# Mutations in an antibody Fv directed at an ACT domain-containing protein

The target is an ACT domain-containing protein from Pseudomonadota.

Target sequence: MSSVLALKRNSSTVRYCFEADAEPGVLPRALELLAKRGLVPARVFAQADADLLSVEIEVEGLEPDTADHVGHCLSQIVGVRQTF

Starting Fv, numbered sequentially along each chain: VH: EVQLVESGPALVKPTQTLTLTCSFSGFSLTTRTIGVSWIRQPPGKALEWLALISYRDGSDYITYSSSLKTRLTISKDTSKSQVVLTMTNMDPVDTATYYCARTYLFFDFDYGLILLWGRGTLVTVSS VL: QPVLTQPPSASGTPGQRVTISCSGSSSFNDDDSVSWYQQVPGTAPKLLIYGDDERLSGVPDRFSGSKSATSASLAISGLQSEDEADYYCAAYYNSDGPYFVFGGGTKLTVL

Predicted starting complex, target first:
Amino acid sequence: MSSVLALKRNSSTVRYCFEADAEPGVLPRALELLAKRGLVPARVFAQADADLLSVEIEVEGLEPDTADHVGHCLSQIVGVRQTF
Amino acid sequence: EVQLVESGPALVKPTQTLTLTCSFSGFSLTTRTIGVSWIRQPPGKALEWLALISYRDGSDYITYSSSLKTRLTISKDTSKSQVVLTMTNMDPVDTATYYCARTYLFFDFDYGLILLWGRGTLVTVSS
Amino acid sequence: QPVLTQPPSASGTPGQRVTISCSGSSSFNDDDSVSWYQQVPGTAPKLLIYGDDERLSGVPDRFSGSKSATSASLAISGLQSEDEADYYCAAYYNSDGPYFVFGGGTKLTVL
Repeated sequence: MSSVLALKRNSSTVRYCFEADAEPGVLPRALELLAKRGLVPARVFAQADADLLSVEIEVEGLEPDTADHVGHCLSQIVGVRQTF
Repeated sequence: EVQLVESGPALVKPTQTLTLTCSFSGFSLTTRTIGVSWIRQPPGKALEWLALISYRDGSDYITYSSSLKTRLTISKDTSKSQVVLTMTNMDPVDTATYYCARTYLFFDFDYGLILLWGRGTLVTVSS
Repeated sequence: QPVLTQPPSASGTPGQRVTISCSGSSSFNDDDSVSWYQQVPGTAPKLLIYGDDERLSGVPDRFSGSKSATSASLAISGLQSEDEADYYCAAYYNSDGPYFVFGGGTKLTVL
């Protein structure tokens, strides 16, 4: 069971996709996780619908180990669902 | 909790039109990242994708299997949380388990994935 | 819409490595993606691999995927008796889609 999909577009760009409870703190926590690592996301999309928040984040310039670690950390955010 | 449940007749006669309903909960079809697909599987045979309904740029976006498109119509009723598939001119070779599935369409349709499946409903086409 | 062809069957003994191919009737574009499903008889398919080579969390690391311009491959190393199942590739096509195509399926027997 997975909570975050990580789709590699090329050797240094990763697209993360997840669903979460539609609560105010989820998106800020995801973005803060990136900010702590000095990462500026290339694209962010989020849409709330009823109780569900869908999030897509694209990050460029990632080393493979960092990309895996970011994916893991995103999956640990309270409210992120085990959808996948 | 996200759920999808297929319903419709267990038995249809050849030439009749099949109507299947996918009733879902825990999401809506007004989010661009979310669609519903129909897939079928004849007993002991391969999975076959039939249709997708999704939402893009303020409207429904629909695609069909090219081999079956003249026989298929997919629609949704957002107020009832339902997707409906209609298939005309049924034949015994169309006997199959029919699934509806939540389909994810990420990054403005760059990526699609069929992940959350209903339990399926068996439709037998017999005279 | 393209056709995806898989061998109808494959077999191996416990501990061996088995590879299941998925050949497209036309080339995969960069934005086209392949997924792999495991289906135990009487159940709905279960996703194993998405995005060509990404393993879903909880799937053993002995399952791996790859894709080239004309084919995709699922490899199972350290074959186990519980791996006996039907395996399907599926491709998502973006450029003239969105649509999906499933392969014909491969019945894997563990001897």

All structures and binding outcomes described here are computed predictions, not measurements.

## Heavy Y104R/L115N

Heavy Y104R/L115N scores below the starting design, which remains the reference. Both CDR-H3 residues originally lie against target Phe84, with the tyrosine also reaching Thr83. The arginine instead forms a salt bridge with target Glu19, the asparagine only grazes Phe84, and light Leu56 loses that ring too. The new charge pair probably fails to repay the lost nonpolar contact.

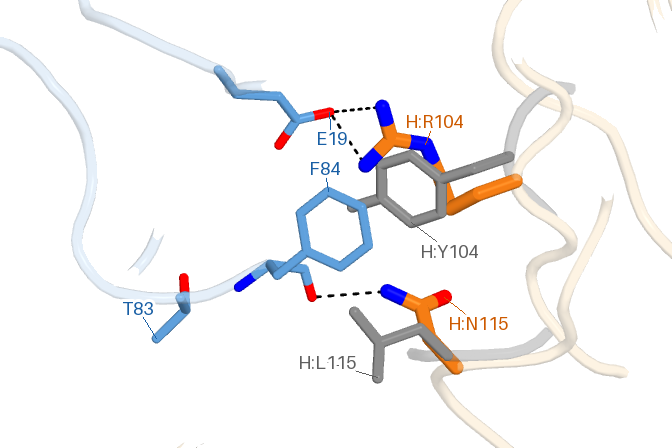
Heavy Y104R/L115N near target Glu19, Thr83 and Phe84, with old side chains in gray, new ones in orange and target residues in blue. Each close-up shows one of several predicted models, with close polar atoms joined by dashes; some don't hold up in repeat predictions, and the text doesn't count them.

## Heavy R102V

On its own, heavy R102V also scores below the reference. Valine cannot reproduce this CDR-H3 arginine's salt bridge to target Glu19 and finds no lasting partner. Heavy Thr33 gains a contact with target Ser54, which apparently does not compensate.

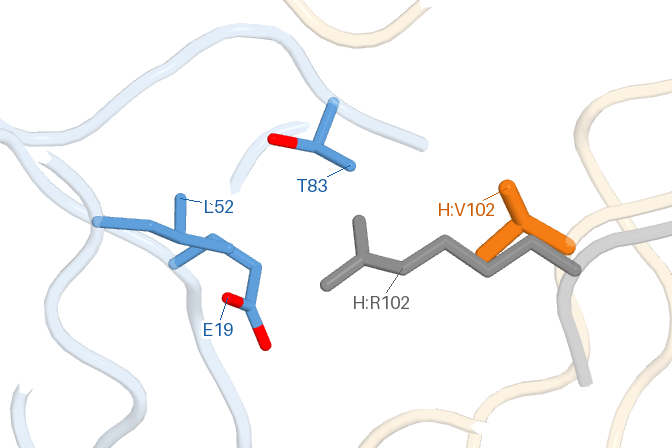
Heavy R102V with target Glu19, Leu52 and Thr83.

## Heavy R32S/L115A and light L56P

Combining heavy R32S/L115A with light L56P gives a mutant that scores below the reference. It cannot be placed reliably on the target, so its contacts are unknown. The mutations remove an arginine that touches target Phe45 and pairs with Glu56, along with two leucines that meet Phe84, and any of these losses could matter.

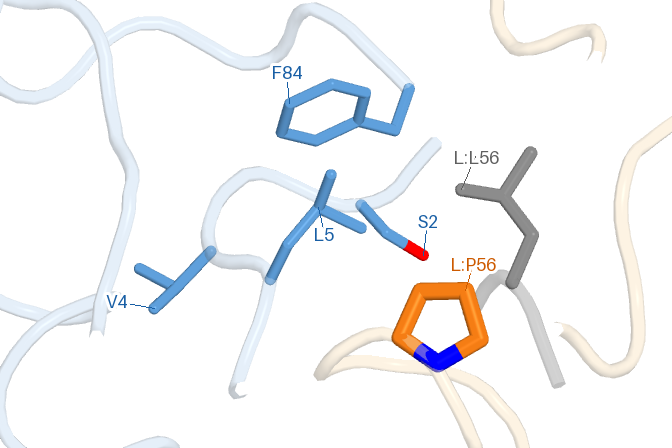
Light L56P with target Ser2, Val4, Leu5 and Phe84.

## Heavy R32M/L115Q and light L56M

Heavy R32M/L115Q with light L56M likewise scores below the reference. Heavy Met32 stays against target Phe45 and forms a backbone hydrogen bond to Gln47, but has no charge to offer Glu56. Heavy Gln115 and light Met56 both retain target Phe84, while heavy Phe106 loses it and light Asp31 parts from target Arg9. The lost salt bridges are a plausible cause, though no mutation is isolated.

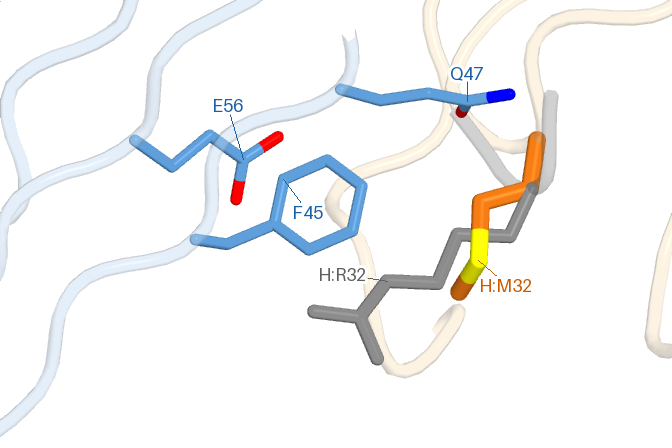
Heavy R32M beside target Phe45, Gln47 and Glu56.

## Heavy R102S/L115I

The heavy R102S/L115I mutant scores level with the reference and is not adopted. Isoleucine preserves the hydrophobic contact with target Phe84, while serine gives up the salt bridge to Glu19. Losing that bridge is therefore not always costly: serine may suit the loop better than valine, or the isoleucine may compensate.

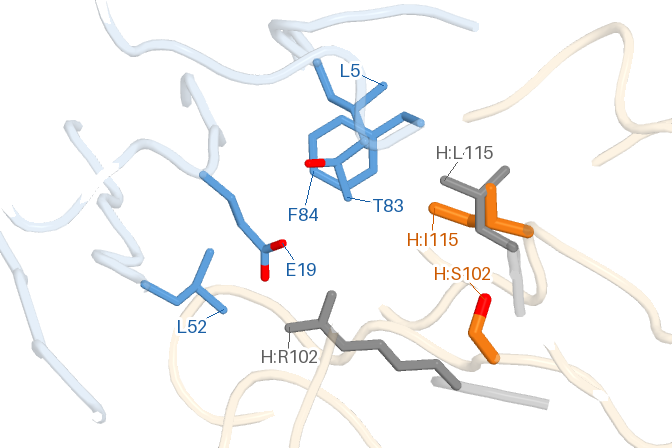
Heavy R102S/L115I among target Glu19, Thr83 and Phe84.

## Light Y50V

The framework mutation light Y50V scores above the reference and is carried forward. Tyrosine touches target Leu5 and Leu7 and hydrogen-bonds to the Ala6 backbone, whereas valine keeps only Leu5. However, heavy Leu115 now reaches target Thr83, and light Ser57 leaves target Ser2 for a main-chain hydrogen bond with Phe84. The smaller side chain may let the Fv settle against the target's C-terminus.

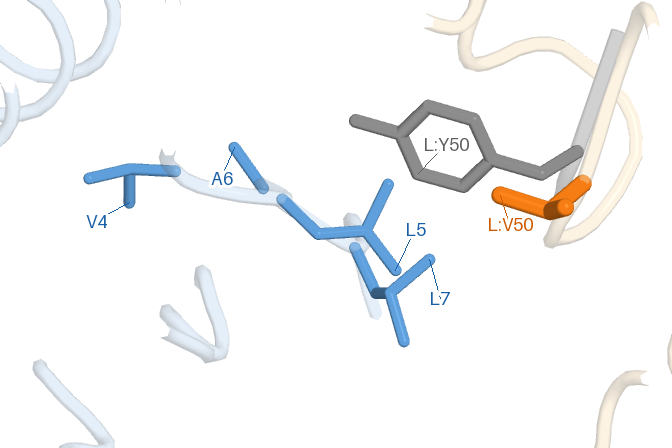
Light Y50V alongside target Leu5, Ala6 and Leu7.

## Light E54L/L56W

Light E54L/L56W scores far below the new reference. Before mutation, these CDR-L2 residues make modest contacts, the glutamate with target Ala6 and the leucine marginally with Leu5 and Phe84. The mutant has no dependable predicted placement, so crowding by the bulky tryptophan is only a conjecture.

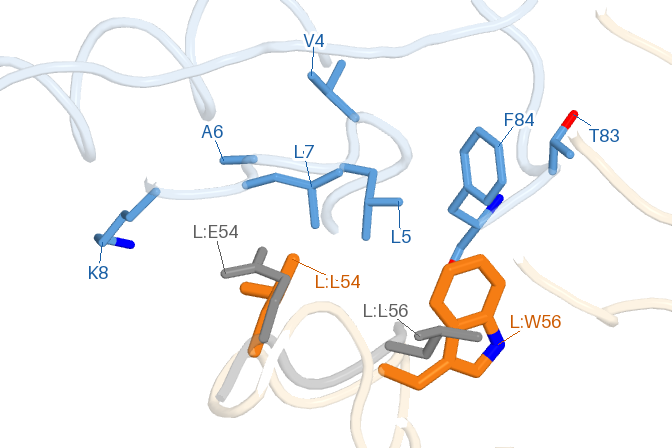
Light E54L/L56W laid onto the earlier design's pose, near target Leu5, Ala6, Lys8 and Phe84.

## Heavy R32H/D110G

With heavy R32H/D110G, the Fv scores below the reference. Histidine keeps target Phe45 but replaces the Glu56 salt bridge with a hydrogen bond, and glycine abandons the aspartate's bridges to target Arg9 and Arg15. The Fv shifts, pairing heavy Asp108 with target Arg15 while heavy Phe107 loses target Arg15 and Cys17. Poorer charge pairing at either mutated site could be responsible.

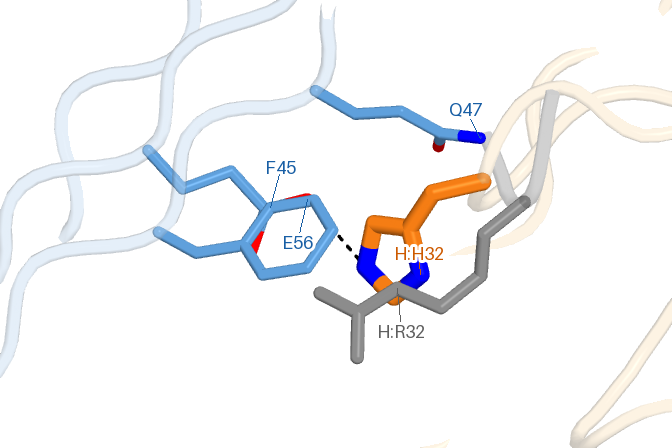
Heavy R32H with target Phe45, Gln47 and Glu56.

## Heavy T31H/Y111I and light S33L

Heavy T31H/Y111I with light S33L scores above the reference and replaces it. In CDR-H1, the threonine touches target Gln47 and hydrogen-bonds to Asp49; the larger histidine bonds to the Gln47 backbone and rests against Asp49 and Leu52. Heavy Ile111 keeps the tyrosine's contacts with target Leu7 and Arg15, and light position 33 has no persistent partner before or after. The histidine's mix of polar and ring contacts is an attractive explanation, but the three mutations cannot be separated.

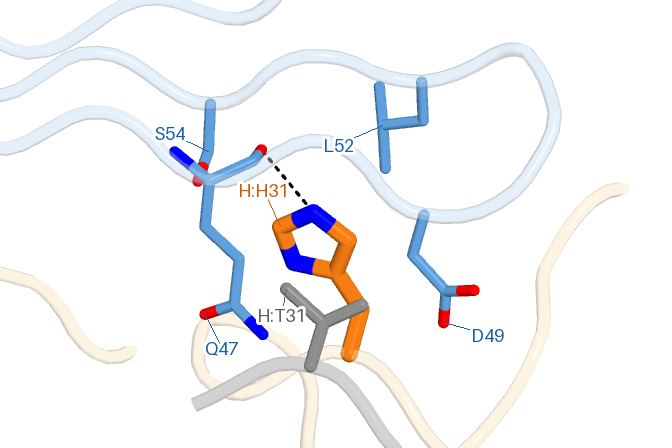
Heavy T31H near target Gln47, Asp49, Leu52 and Ser54.

## Heavy F107Y/L113D

The heavy F107Y/L113D mutant scores far below this reference. Heavy Phe107 lies across a strand surface formed by target Arg15, Cys17, Arg43, Glu56, Ile57 and Glu58. Tyrosine adds hydrogen bonds to the target backbone at Tyr16 and Ile57 but loses close packing with Ile57 and Glu58. Heavy position 113 only brushes target Leu5 as either residue. The cost could come from accommodating the hydroxyl or from placing a charge within CDR-H3.

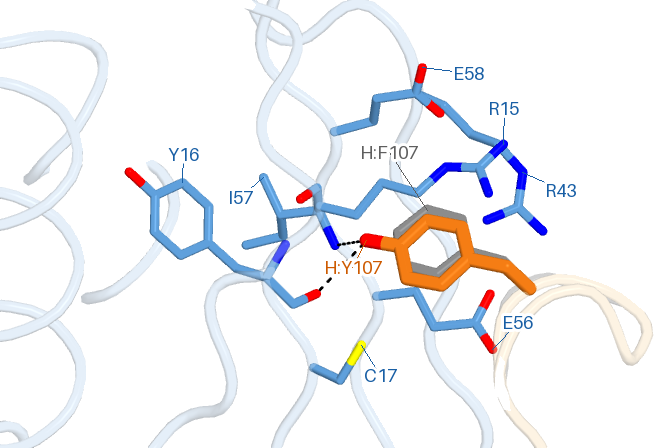
Heavy F107Y among target Arg15, Tyr16, Cys17, Glu56 and Ile57.

## Heavy F107W

Heavy F107W alone scores far below the reference. Tryptophan retains most of the phenylalanine's contacts, including the backbone hydrogen bond to target Glu56, but exchanges Cys17 for Phe45. This suggests a site sensitive to ring size and shape, where aromatic character is not enough.

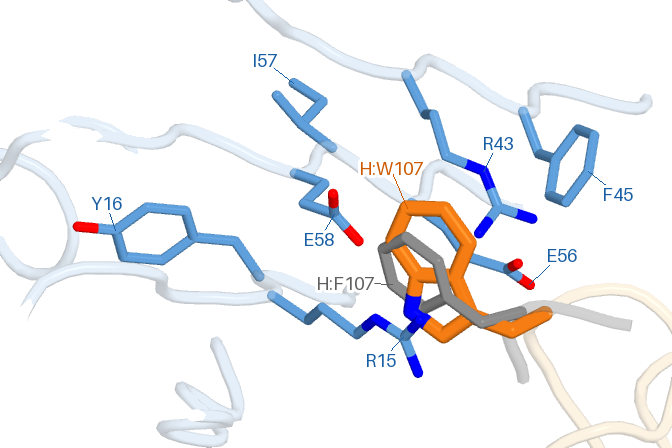
Heavy F107W with target Arg15, Arg43, Phe45 and Glu56.

## Heavy T30H

Heavy T30H scores about the same as the reference, which is retained. The threonine's hydrogen bond to target Asp49 gives way to glancing contacts with Gln47 and Asp49, so this CDR-H1 bond seems to contribute little.

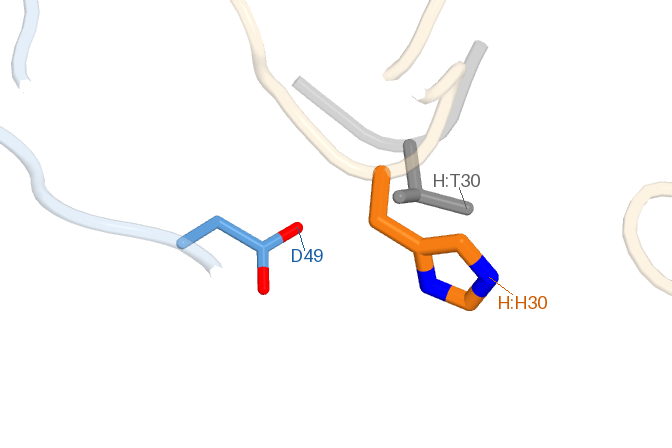
Heavy T30H beside target Asp49.

## Heavy F106K/F107R and light E54F

Together, heavy F106K/F107R and light E54F score far below the reference. The lysine trades packing against target Cys17, Glu56 and Phe84 for a hydrogen bond to the Val55 backbone, and the arginine holds none of heavy Phe107's contacts. The Fv docks in another orientation, with light Phe54 against target Leu7, Arg9 and Arg15. Flexible cations appear to be poor substitutes for the two rings on a surface already bearing arginines.

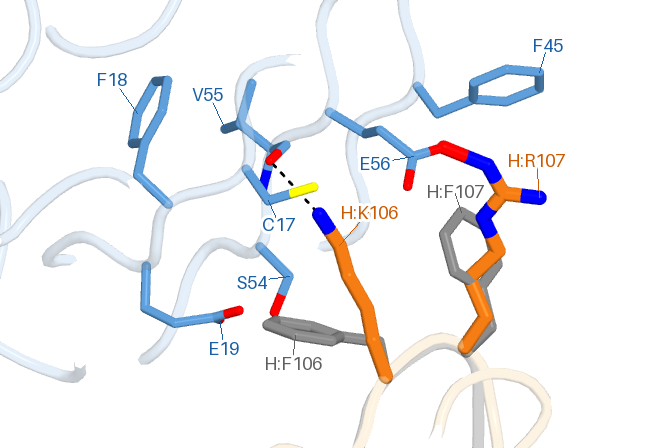
Heavy F106K/F107R with the old binder laid onto the new pose, near target Cys17, Val55 and Glu56.

## Heavy Y104V/L105E

Heavy Y104V/L105E scores above the reference, and both mutations are kept. Their own contacts do not explain the gain. Valine only skims target Glu19 and Phe84, where tyrosine rests on Thr83 and Phe84, and glutamate loses the leucine's faint contact with target Glu56.

The interface does rearrange, however. Heavy Thr33 hydrogen-bonds to target Glu19, and heavy Arg32 leaves target Phe45 and bonds to Gln47. Heavy Phe107 withdraws from the surface around target Arg15 and Cys17, which heavy Phe109 now occupies. The benefit may come indirectly from this reseating of CDR-H3.

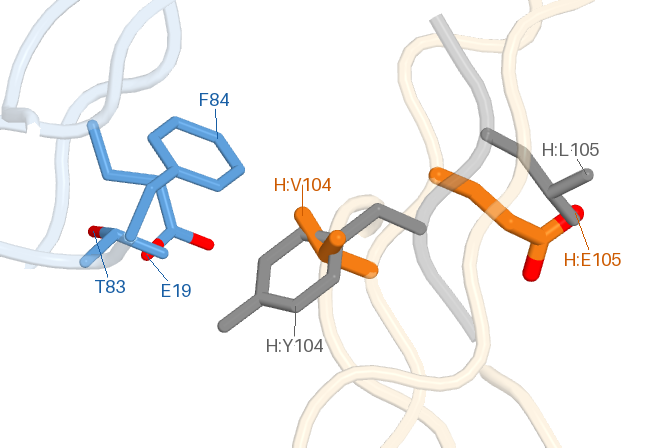
Heavy Y104V/L105E with target Glu19, Thr83 and Phe84.

## Heavy R102N/F109K

Against the updated reference, heavy R102N/F109K scores far below. Asparagine loses the salt bridge to target Glu19. Lysine gives up the phenyl ring's broad contact with the target strands and lies near Arg9, a like charge. As the Fv moves, heavy Phe106 also loses target Phe18 and Glu19. Earlier mutants at heavy position 102 cost less or nothing, making the missing ring the likelier cause.

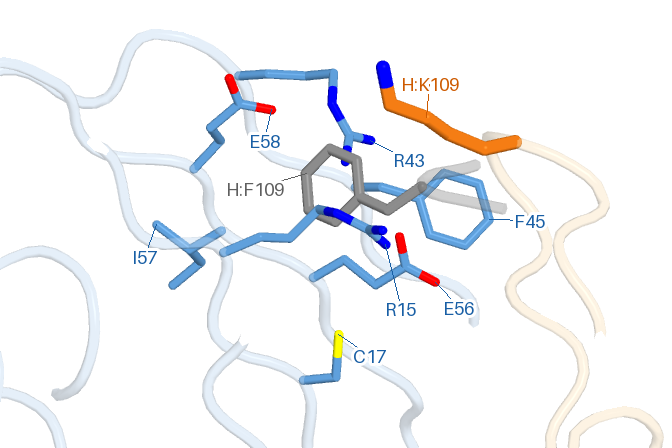
Heavy F109K with target Arg15, Cys17, Arg43, Phe45 and Glu56.

## Heavy T33S/D108T/F109M

Heavy T33S/D108T/F109M also scores far below the reference. Serine keeps the hydrogen bond to target Glu19, threonine replaces a like-charge approach to Glu56 with a hydrogen bond, and methionine covers the phenylalanine's site except for target Phe45. These mild local changes hardly account for so large a drop. Heavy Arg32 does lose its bonds to target Gln47 and Glu56, and a flexible methionine may fill the site less well than a flat ring.

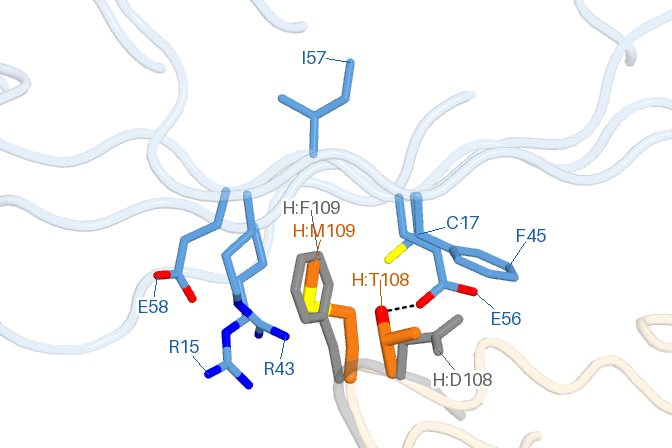
Heavy D108T/F109M among target Arg15, Cys17, Phe45 and Glu56.

## Heavy F109K and light S57Y

Pairing heavy F109K with light S57Y yields a mutant scoring far below the reference. The lysine finds no stable partner, and light position 57 moves from target Met1 to Gln82 and Phe84. In the shifted complex, heavy Arg32 loses its bridge to target Glu56 and heavy Thr33 its bond to target Glu19. Every mutant lacking heavy Phe109 falls steeply, which implicates the ring, although each carries other mutations.

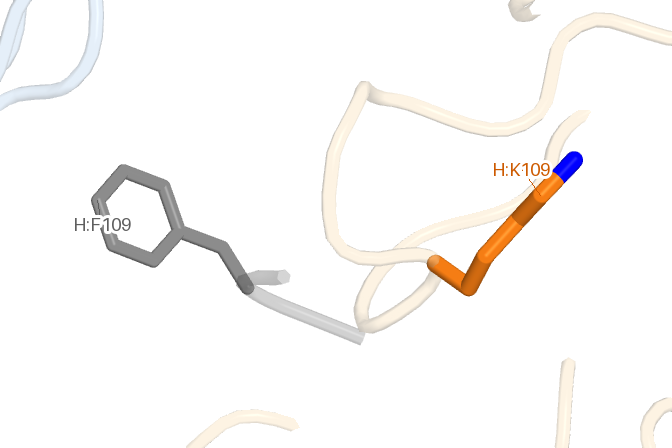
Heavy F109K with the old binder laid onto the new pose and no target residue close enough to draw.

## Heavy I34Q and light D53S/E54N

Heavy I34Q with light D53S/E54N scores on a par with the reference and is not carried forward. Glutamine keeps target Leu52 and adds a hydrogen bond to Glu19. Serine loses the aspartate's salt bridge to target Lys8, while asparagine retains the Leu5 contact and Ala6 backbone bond but no longer reaches Leu7. Either these CDR-L2 charges matter little, or gains and losses cancel.

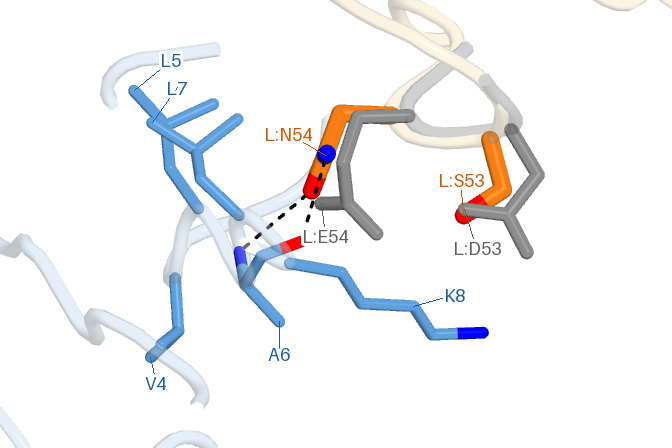
Light D53S/E54N alongside target Leu5, Ala6, Leu7 and Lys8.

## Heavy T31H/Y104V/L105E/Y111I and light S33L/Y50V

The best design overall carries heavy T31H/Y104V/L105E/Y111I and light S33L/Y50V. It scores far above the starting Fv, and its interface is predicted with confidence.

Final sequence: VH: EVQLVESGPALVKPTQTLTLTCSFSGFSLTHRTIGVSWIRQPPGKALEWLALISYRDGSDYITYSSSLKTRLTISKDTSKSQVVLTMTNMDPVDTATYYCARTVEFFDFDIGLILLWGRGTLVTVSS VL: QPVLTQPPSASGTPGQRVTISCSGSSSFNDDDLVSWYQQVPGTAPKLLIVGDDERLSGVPDRFSGSKSATSASLAISGLQSEDEADYYCAAYYNSDGPYFVFGGGTKLTVL

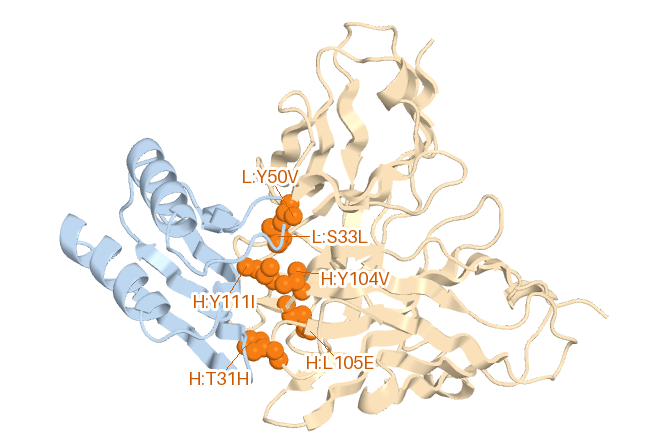
The whole final complex, with the target in pale blue, the binder in pale orange and side chains that differ from the start as orange spheres.

## What the predictions favor

Above all, the predictions favor phenylalanines from CDR-H3 against the target's strands. One covers the surface formed by target Arg15, Cys17, Arg43 and Glu56 through Glu58, a role played by heavy Phe107 initially and heavy Phe109 in the final design. Beside it, heavy Phe106 spans target Leu5, Cys17 through Glu19, Glu56 and Phe84. Mutants with tryptophan, tyrosine, methionine or a cation at the first site all score far below their references, though only tryptophan is tested alone.

Around these rings, the favored design matches charges: heavy Arg32 with target Glu56, light Asp31 with target Arg9 and Arg15, and, less consistently needed, heavy Arg102 with target Glu19. Heavy His31 supplies backbone-directed hydrogen bonds at target Gln47 and Leu52. Target Phe84 appears to prefer leucine or isoleucine at heavy position 115, while target Leu7 meets the aliphatic heavy Ile111, light Leu33 and light Val50.

The predictions thus argue against replacing the interface phenylalanines, removing the charge of heavy Arg32, or making heavy position 115 small or polar. They do not reward every contact, however. Valine is favored over tyrosine at light position 50 and, together with heavy L105E, at heavy position 104, possibly because less bulk lets the rest of the interface fit better.